Client: My target is a bacterial antitoxin, with this sequence: MSDKLPMILSTLEDIIFSLELIAKRFESIHSSDDFLADENGLEKLDSISMRLVAVGEGFKNIDKLTDKKLLIQYPSIDWKGVKGIRDILSHHYFDLDAETIFSICDNYLNELLLVAKQINKNFAHEYEDNTQ

The starting design is a 64-residue minibinder: SWSELIERLQDFVDFNQMLRAQGEDPTGSLSPGITAEEPKAKLRSARKRFRPYRKRLLAARRRR

Computed backbone of the complex, before any changes:
């Protein structure tokens, strides 16, 4: 565990960065139709989808690095679903469902970002205590 | 839930694979991503066809 602490923190920071990028890119999207209305919307759909893949992969890596003992402490998040988005989108991104991507961003993204920040804050505190 | 949304994503994948088995190209499979105009129009069309299909699929899943 302690020899993996820097990697866990780095992965959490990368996840938070990706979630913040999704949120920023989603600011101008007010319905699933906006994703498909023009080239700018499609670029955001692609960009957000790729970042969701990275987020899912990042949380799968957190589970590997923590022997699945960290994420279970935050049961408000459907971690199976969050990690599963990586597999669907990475293998089938030619089949993007804009309505579903919109629903993820509109309904669940902010909670995931807040929880990711809480995990990072709590884990960083534990890391600092262990190195002193 | 995220898991419910993942199920919807999988259903869309399955729907498009069904169309491809029927000889269609619902998303412009030769184009990388959605930046080309033809794949954009095809993806929009596939989404419109998917909605009623999924409503029937979900209704069937609720039956015993």
């Amino acid at each position: 565990m302690s020899d993996k602490l820097p990697m866990i923190l780095s992965t959490l920071e990368d996840i938070i960065f990706s979630l913040e990028l999704i949120a920023k890119r989603f600011e101008s999207i007010h319905s699933s139709d906006d994703f498909l209305a023009d080239e700018n919307g499609l670029e955001k759909l692609d960009s957000i989808s790729m970042r969701l893949v990275a987020v899912g992969e990042g949380f799968k890596n957190i589970d590997k690095l923590t022997d699945k003992k960290l994420l279970i402490q935050y049961p408000s998040i459907d971690w199976k679903g969050v990690k599963g988005i990586r597999d669907i989108l990475s293998h089938h991104y030619f089949d993007l469902d804009a309505e579903t991507i919109f629903s993820i961003c509109d309904n669940y993204l902010n909670e995931l970002l807040l929880v990711a920040k809480q995990i990072n804050k709590n884990f960083a505190h534990e890391y600092e205590d262990n190195t002193q | 839930s995220w898991s419910e949304l993942i199920e919807r994503l999988q259903d869309f994948v399955d729907f498009n694979q069904m169309l491809r088995a029927q000889g269609e190209d619902p998303t412009g499979s030769l184009s990388p991503g959605i930046t080309a105009e033809e794949p954009k129009a095809k993806l929009r069309s596939a989404r419109k066809r998917f909605r009623p299909y999924r409503k029937r699929l979900l209704a069937a899943r609720r039956r015993r």

What is the site like?

Consultant: It is largely helical, mixing hydrophobic patches with many acidic residues. The binder's first helix runs from target D78 and Y108, past I85 and I88, to a loop spanning H92 to D97. Its second helix lies by target L36, L42 and E99. All the structures and binding outcomes we discuss come from computation, not experiment.

Client: What does R47→Q do in the binder's second helix?

Consultant: Computed binding goes up. The arginine hydrogen-bonds to target S32, forms a salt bridge with D33 and leans on L36. Glutamine instead sits against target D97 and A98, hydrogen-bonding to D97 and the A98 backbone. A shorter, neutral amide may fit this spot more comfortably. This becomes the best design so far, and each design builds on whichever holds that place.

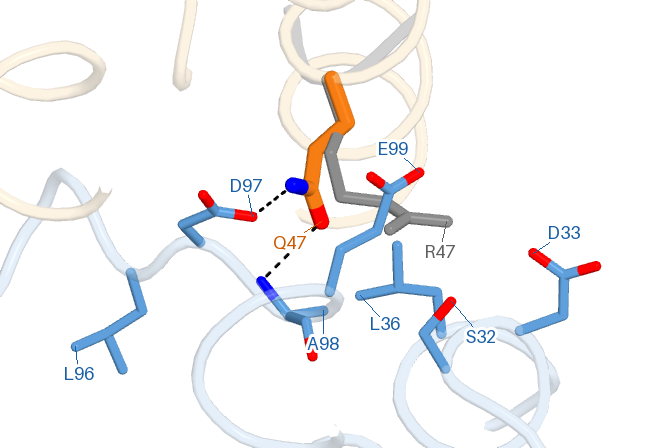
R47→Q, with the old side chain gray, the new one orange, and target residues including D33, D97 and A98 blue. Here and below, any dashes link polar atoms that lie close in one sampled model; the text counts only contacts that most of the models share.

Client: And N16→A, in the first helix?

Consultant: The prediction hardly moves, so N16 stays. Alanine still touches target D95 but cannot make the asparagine's hydrogen bond to it. Binder T27 picks up a hydrogen bond to D95, which may compensate.

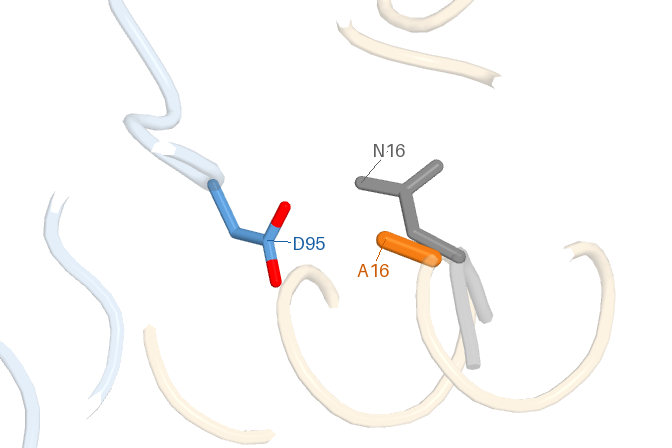
N16→A beside target D95.

Client: What about S1→I, at the N-terminus?

Consultant: It is predicted to weaken binding, and serine is kept. The serine's backbone hydrogen-bonds to target Y108, whereas isoleucine only grazes Y108 and D78. Binder S3 also loses its bond to the target G81 backbone, suggesting that the branched side chain unsettles this end of the helix.

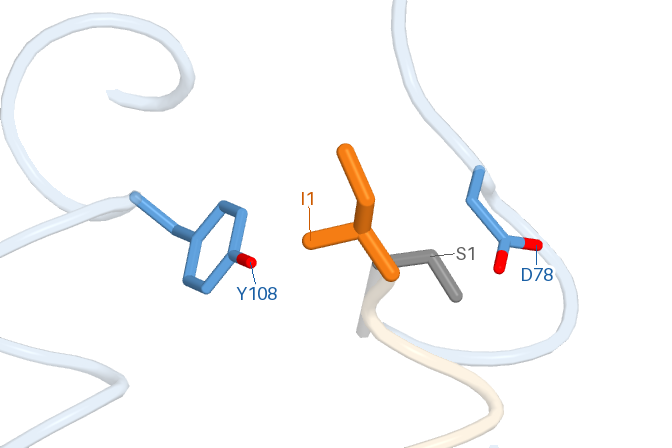
S1→I near target D78 and Y108.

Client: How does L5→A/K40→I fare, with a mutation in each helix?

Consultant: The calculation favors it, making it the best design so far. Binder L5 touches target T100, S103, I104 and Y108, while alanine retains only I104. Isoleucine at 40 keeps the lysine's contacts with target L36 and D38 and adds L42, a plausible hydrophobic match. Binder W2 also gains target L52, and binder I6 gains target I88. Neither mutation appears alone, so the credit cannot be divided.

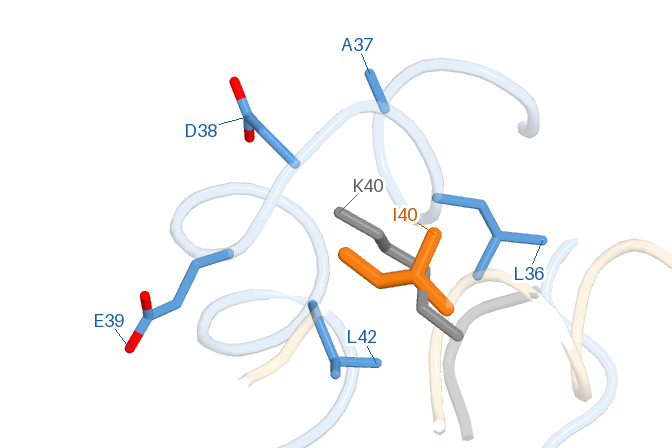
K40→I among target L36, D38 and L42.

Client: Suppose we take L9→M/F50→E, again one in each helix.

Consultant: Computed binding goes down sharply, and both are dropped. Methionine keeps the leucine's contacts with target I85, L89 and T100 and adds I88 and I101, though binder R8 loses its hold on T100. F50 only brushes target D97, and glutamate finds no lasting partner. Replacing that ring with a charge may hurt, but either mutation could be responsible.

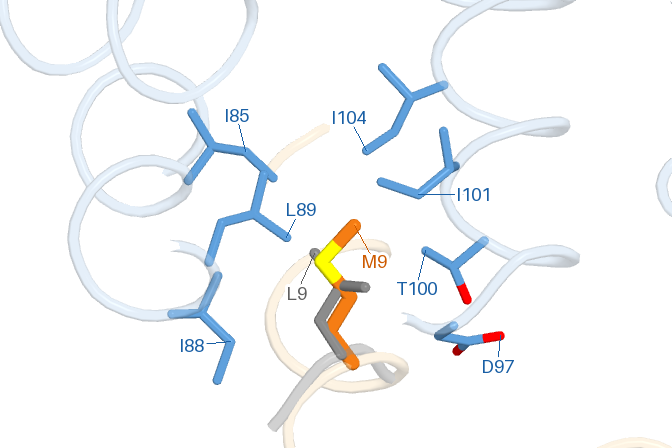
L9→M amid target I85, I88, L89, T100 and I101.

Client: What happens with V13→P, in the first helix?

Consultant: It is strongly disfavored by the calculation. Valine rests against target H92 and D95, while the proline design cannot be placed reliably on the target. Proline lacks the backbone NH needed for helical hydrogen bonding, so it probably distorts this helix. V13 remains.

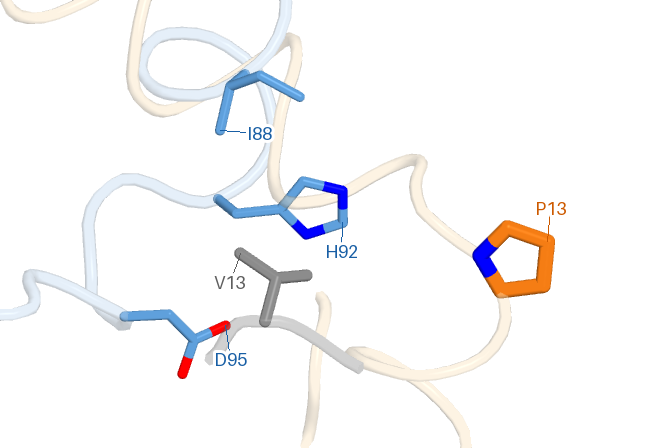
V13→P overlaid on the earlier design's pose, near target I88, H92 and D95.

Client: And S3→M, near the start of that helix?

Consultant: Predicted binding is about level, so serine stays. Its hydroxyl bonds to target D78 and the G81 backbone. Methionine trades those bonds for packing against D78, K80 and G81, while its own backbone still bonds to D78. The exchange appears roughly even.

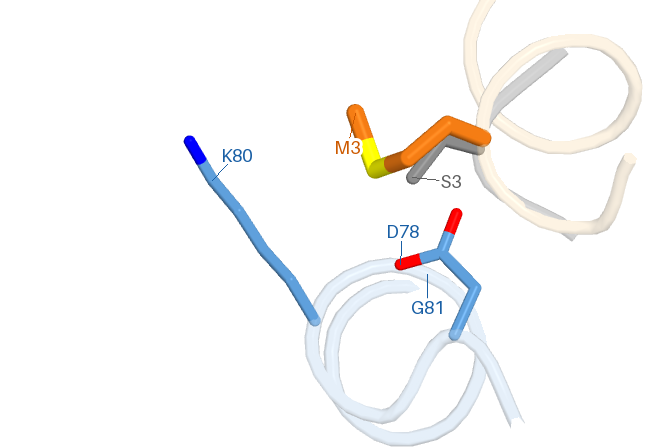
S3→M beside target D78, K80 and G81.

Client: What does F50→K do by itself?

Consultant: It is predicted to diminish binding greatly and is discarded. Lysine forms salt bridges with target D97 and E99, where phenylalanine scarcely reaches D97, so the contacts don't explain the loss. Since both designs with a charge here fare badly, F50 may support the binder's own fold.

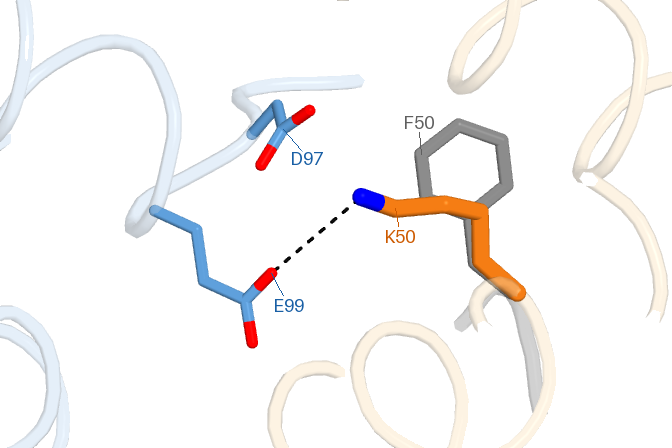
F50→K near target D97 and E99.

Client: How about W2→K/F12→K, both in the first helix?

Consultant: Computed binding falls steeply, and neither is kept. W2 nestles among target L52, D78, G81, V82, I104, Y108 and L112, while F12 lies along target D95, L96 and D97. With the lysines, no dependable arrangement emerges. Losing a large ring from the mostly hydrophobic pocket around W2 is a likely cause, though the pair doesn't isolate it.

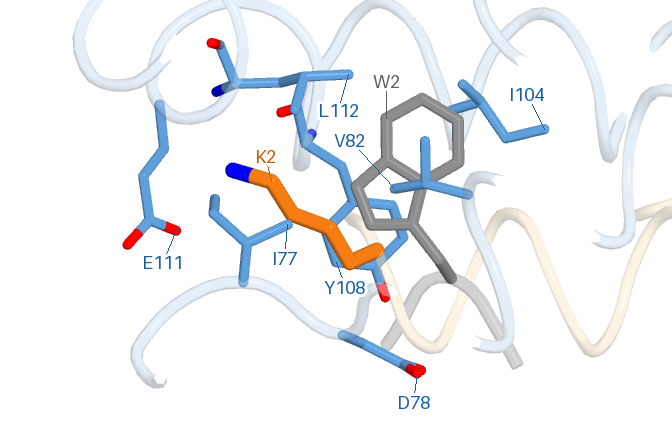
W2→K overlaid on the earlier design's pose, among target V82, I104, Y108 and L112.

Client: What if the mutation is L9→E?

Consultant: There is little change in predicted binding, and leucine stays. Glutamate gives up target I85 and T100, keeps L89, and reaches I88. It also hydrogen-bonds to the target D97 backbone, but sits near that residue's negative charge. The gains and penalties may cancel.

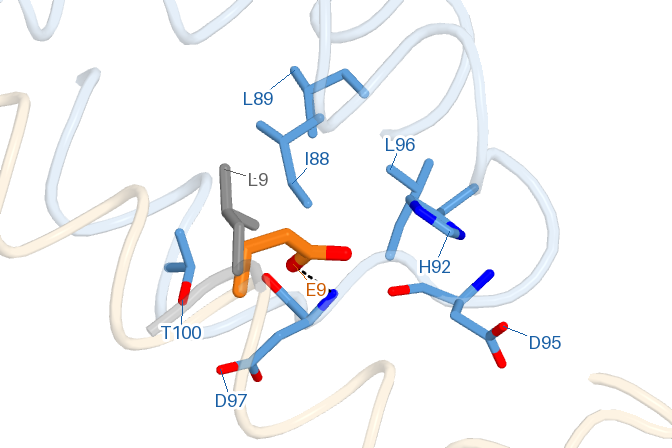
L9→E near target I88, L89, D97 and T100.

Client: And F12→Y/Q47→R?

Consultant: The calculation rates it about equal to the best design so far, which stands. Tyrosine covers target D95 to D97 as phenylalanine does. Arginine leaves target D97, regains S32, D33 and L36, and touches E99. Given the earlier advantage of glutamine, either the tyrosine or the changed background may offset the reversal.

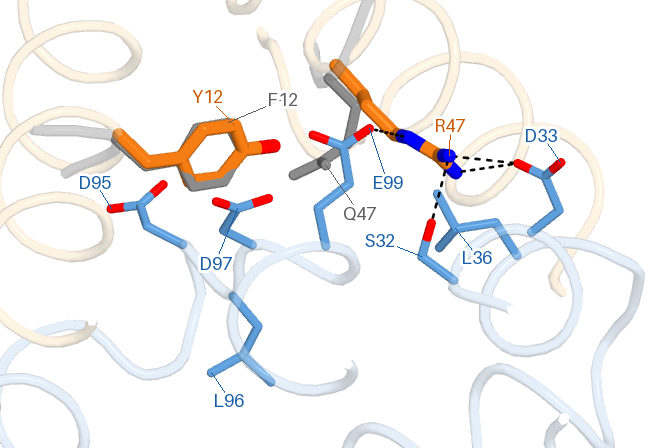
F12→Y/Q47→R with target S32, D33, L36, D95 to D97 and E99.

Client: What comes of combining L9→E/F12→M?

Consultant: Computed binding holds roughly steady, so neither is adopted. Glutamate again bonds to the target D97 backbone while facing a like charge. Methionine at 12 keeps only D97 of the phenylalanine's partners, but binder E9 now touches target L96, perhaps filling some of the vacated space.

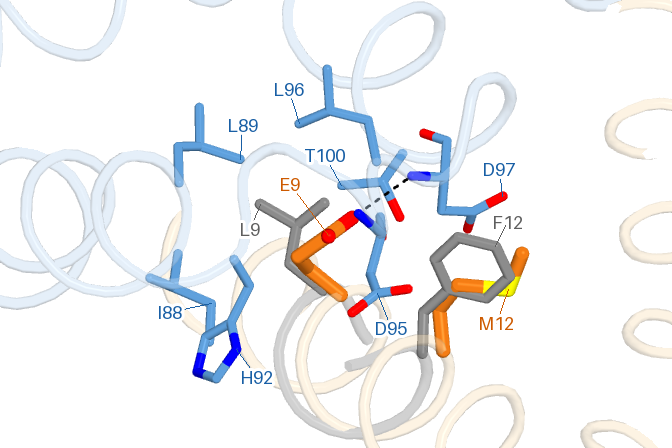
L9→E/F12→M with target I88, L89 and D95 to D97.

Client: What about Q10→A, in the first helix?

Consultant: It makes no real difference to the prediction, and Q10 stays. Both side chains touch target I88, so the amide seems to add little.

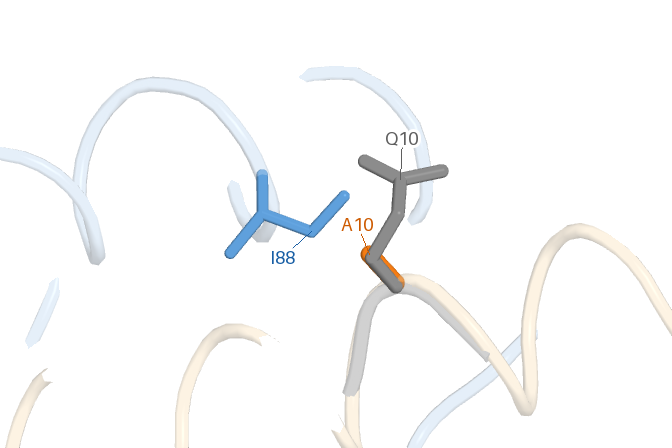
Q10→A beside target I88.

Client: And T27→Y, in the loop between the binder's helices?

Consultant: That is predicted to weaken binding. Threonine hydrogen-bonds to the backbone of target F94, whereas tyrosine makes no consistent contact with the target. The small residue probably tethers the loop at a distance the long ring cannot match, and it is retained.

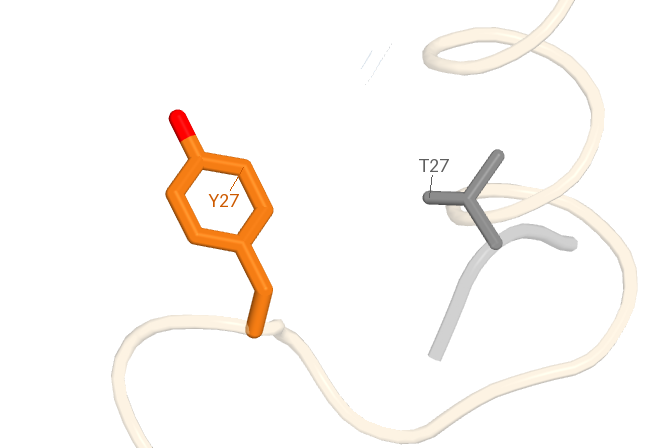
T27→Y, with the old binder overlaid on the new pose and no target residue close enough to draw.

Client: How does Q47→W compare?

Consultant: Computed binding goes down, so glutamine remains. Tryptophan spreads across target S32, L36 and E99 and hydrogen-bonds to E99, but gives up the bond to D97. The bulky ring's new contacts apparently do not make up for the glutamine's fit.

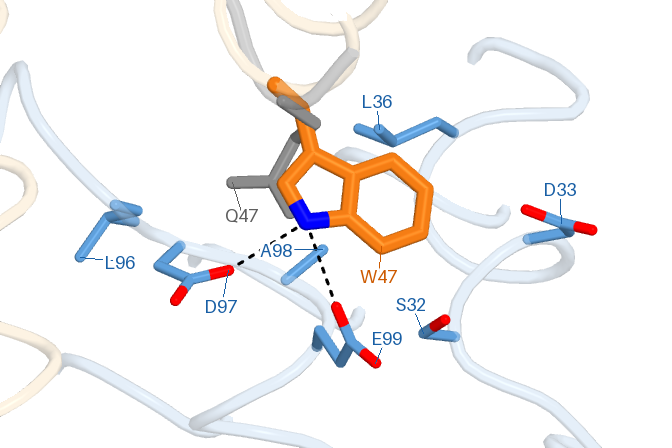
Q47→W among target S32, L36, D97 and E99.

Client: What about L9→P, in the first helix?

Consultant: The calculation heavily disfavors it, and leucine is kept. Leucine sits against target I85, L89 and T100, but with proline the binder finds no reliable position on the target. Since even glutamate is tolerated here, a distorted helix is a likelier explanation than the loss of hydrophobic contact.

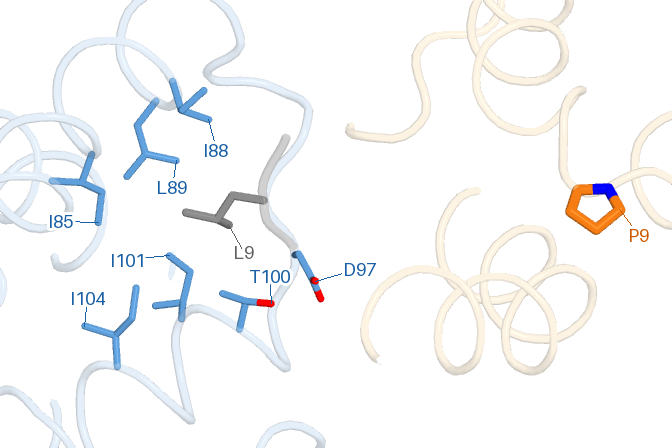
L9→P overlaid on the earlier design's pose, near target I85, I88, L89 and T100.

Client: What does P39→R do, in the second helix?

Consultant: It is predicted to boost binding greatly and becomes the best design so far. Arginine preserves the proline's contact with target L42 and adds a salt bridge to D46, while binder T27 gains a hydrogen bond to target D95. The charge pairing probably helps, and removing proline may also steady the helix.

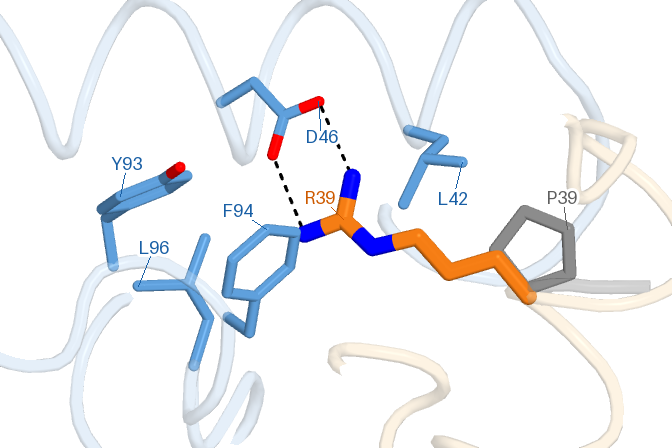
P39→R near target L42, D46 and F94.

Client: And V13→G?

Consultant: Predicted binding is essentially unchanged, and valine stays. Valine lies against target H92, while glycine only skims H92 and D95. That contact looks dispensable, which points to backbone disruption as the trouble with proline here.

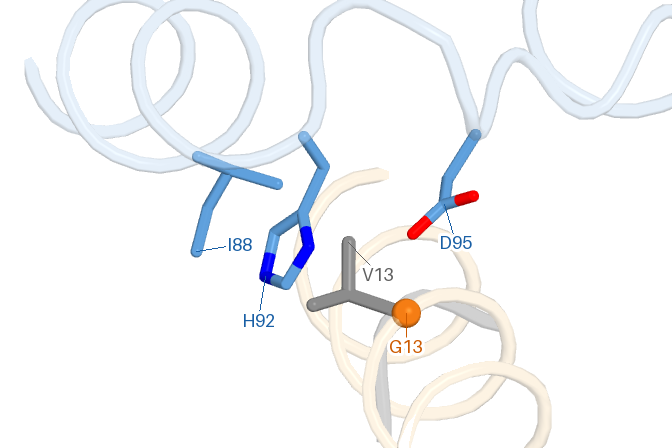
V13→G near target I88, H92 and D95.

Client: Which design comes out best overall?

Consultant: The one carrying L5→A/P39→R/K40→I/R47→Q. Its computed binding is far better than that of the starting design, and its interface is predicted with confidence. Its sequence is: SWSEAIERLQDFVDFNQMLRAQGEDPTGSLSPGITAEERIAKLRSAQKRFRPYRKRLLAARRRR

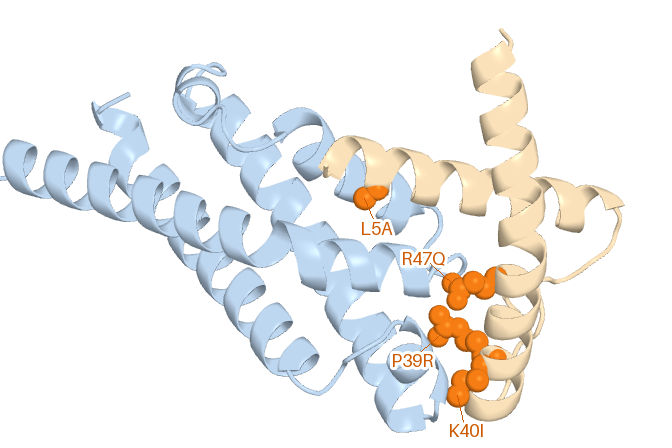
The whole final complex, with the target pale blue, the binder pale orange, and the side chains that differ from the start as orange spheres.

Client: So what does this target want from a binder?

Consultant: Along the first helix, the predictions favor keeping the large ring of binder W2 in the pocket formed by target V82, I104, Y108 and L112, with serine rather than isoleucine just before it. Binder I6 and L9 cover target I85 and I88, and binder F12 lies along target D95 to D97. There is some latitude here: position 9 accepts glutamate, position 12 accepts tyrosine or methionine in the pairings seen, and positions 3, 10, 13 and 16 each take a substitution with little predicted change.

In the loop, they favor a small hydrogen-bonding residue at 27, against the target F94 backbone. In the second helix, they favor arginine at 39 to pair with target D46, and glutamine at 47 to bond to target D97. Isoleucine at 40 suits target L36 and L42, though its predicted benefit is seen only together with alanine at 5. Binder R8, R20 and R51 supply further salt bridges to the acidic stretch of target D95, D97 and E99.

The predictions argue against proline within the first helix, lysines replacing W2 and F12 together, and bulky rings at 27 or 47. They also favor leaving phenylalanine at 50, since both designs with a charge there fare far worse, even the one that adds salt bridges to the target.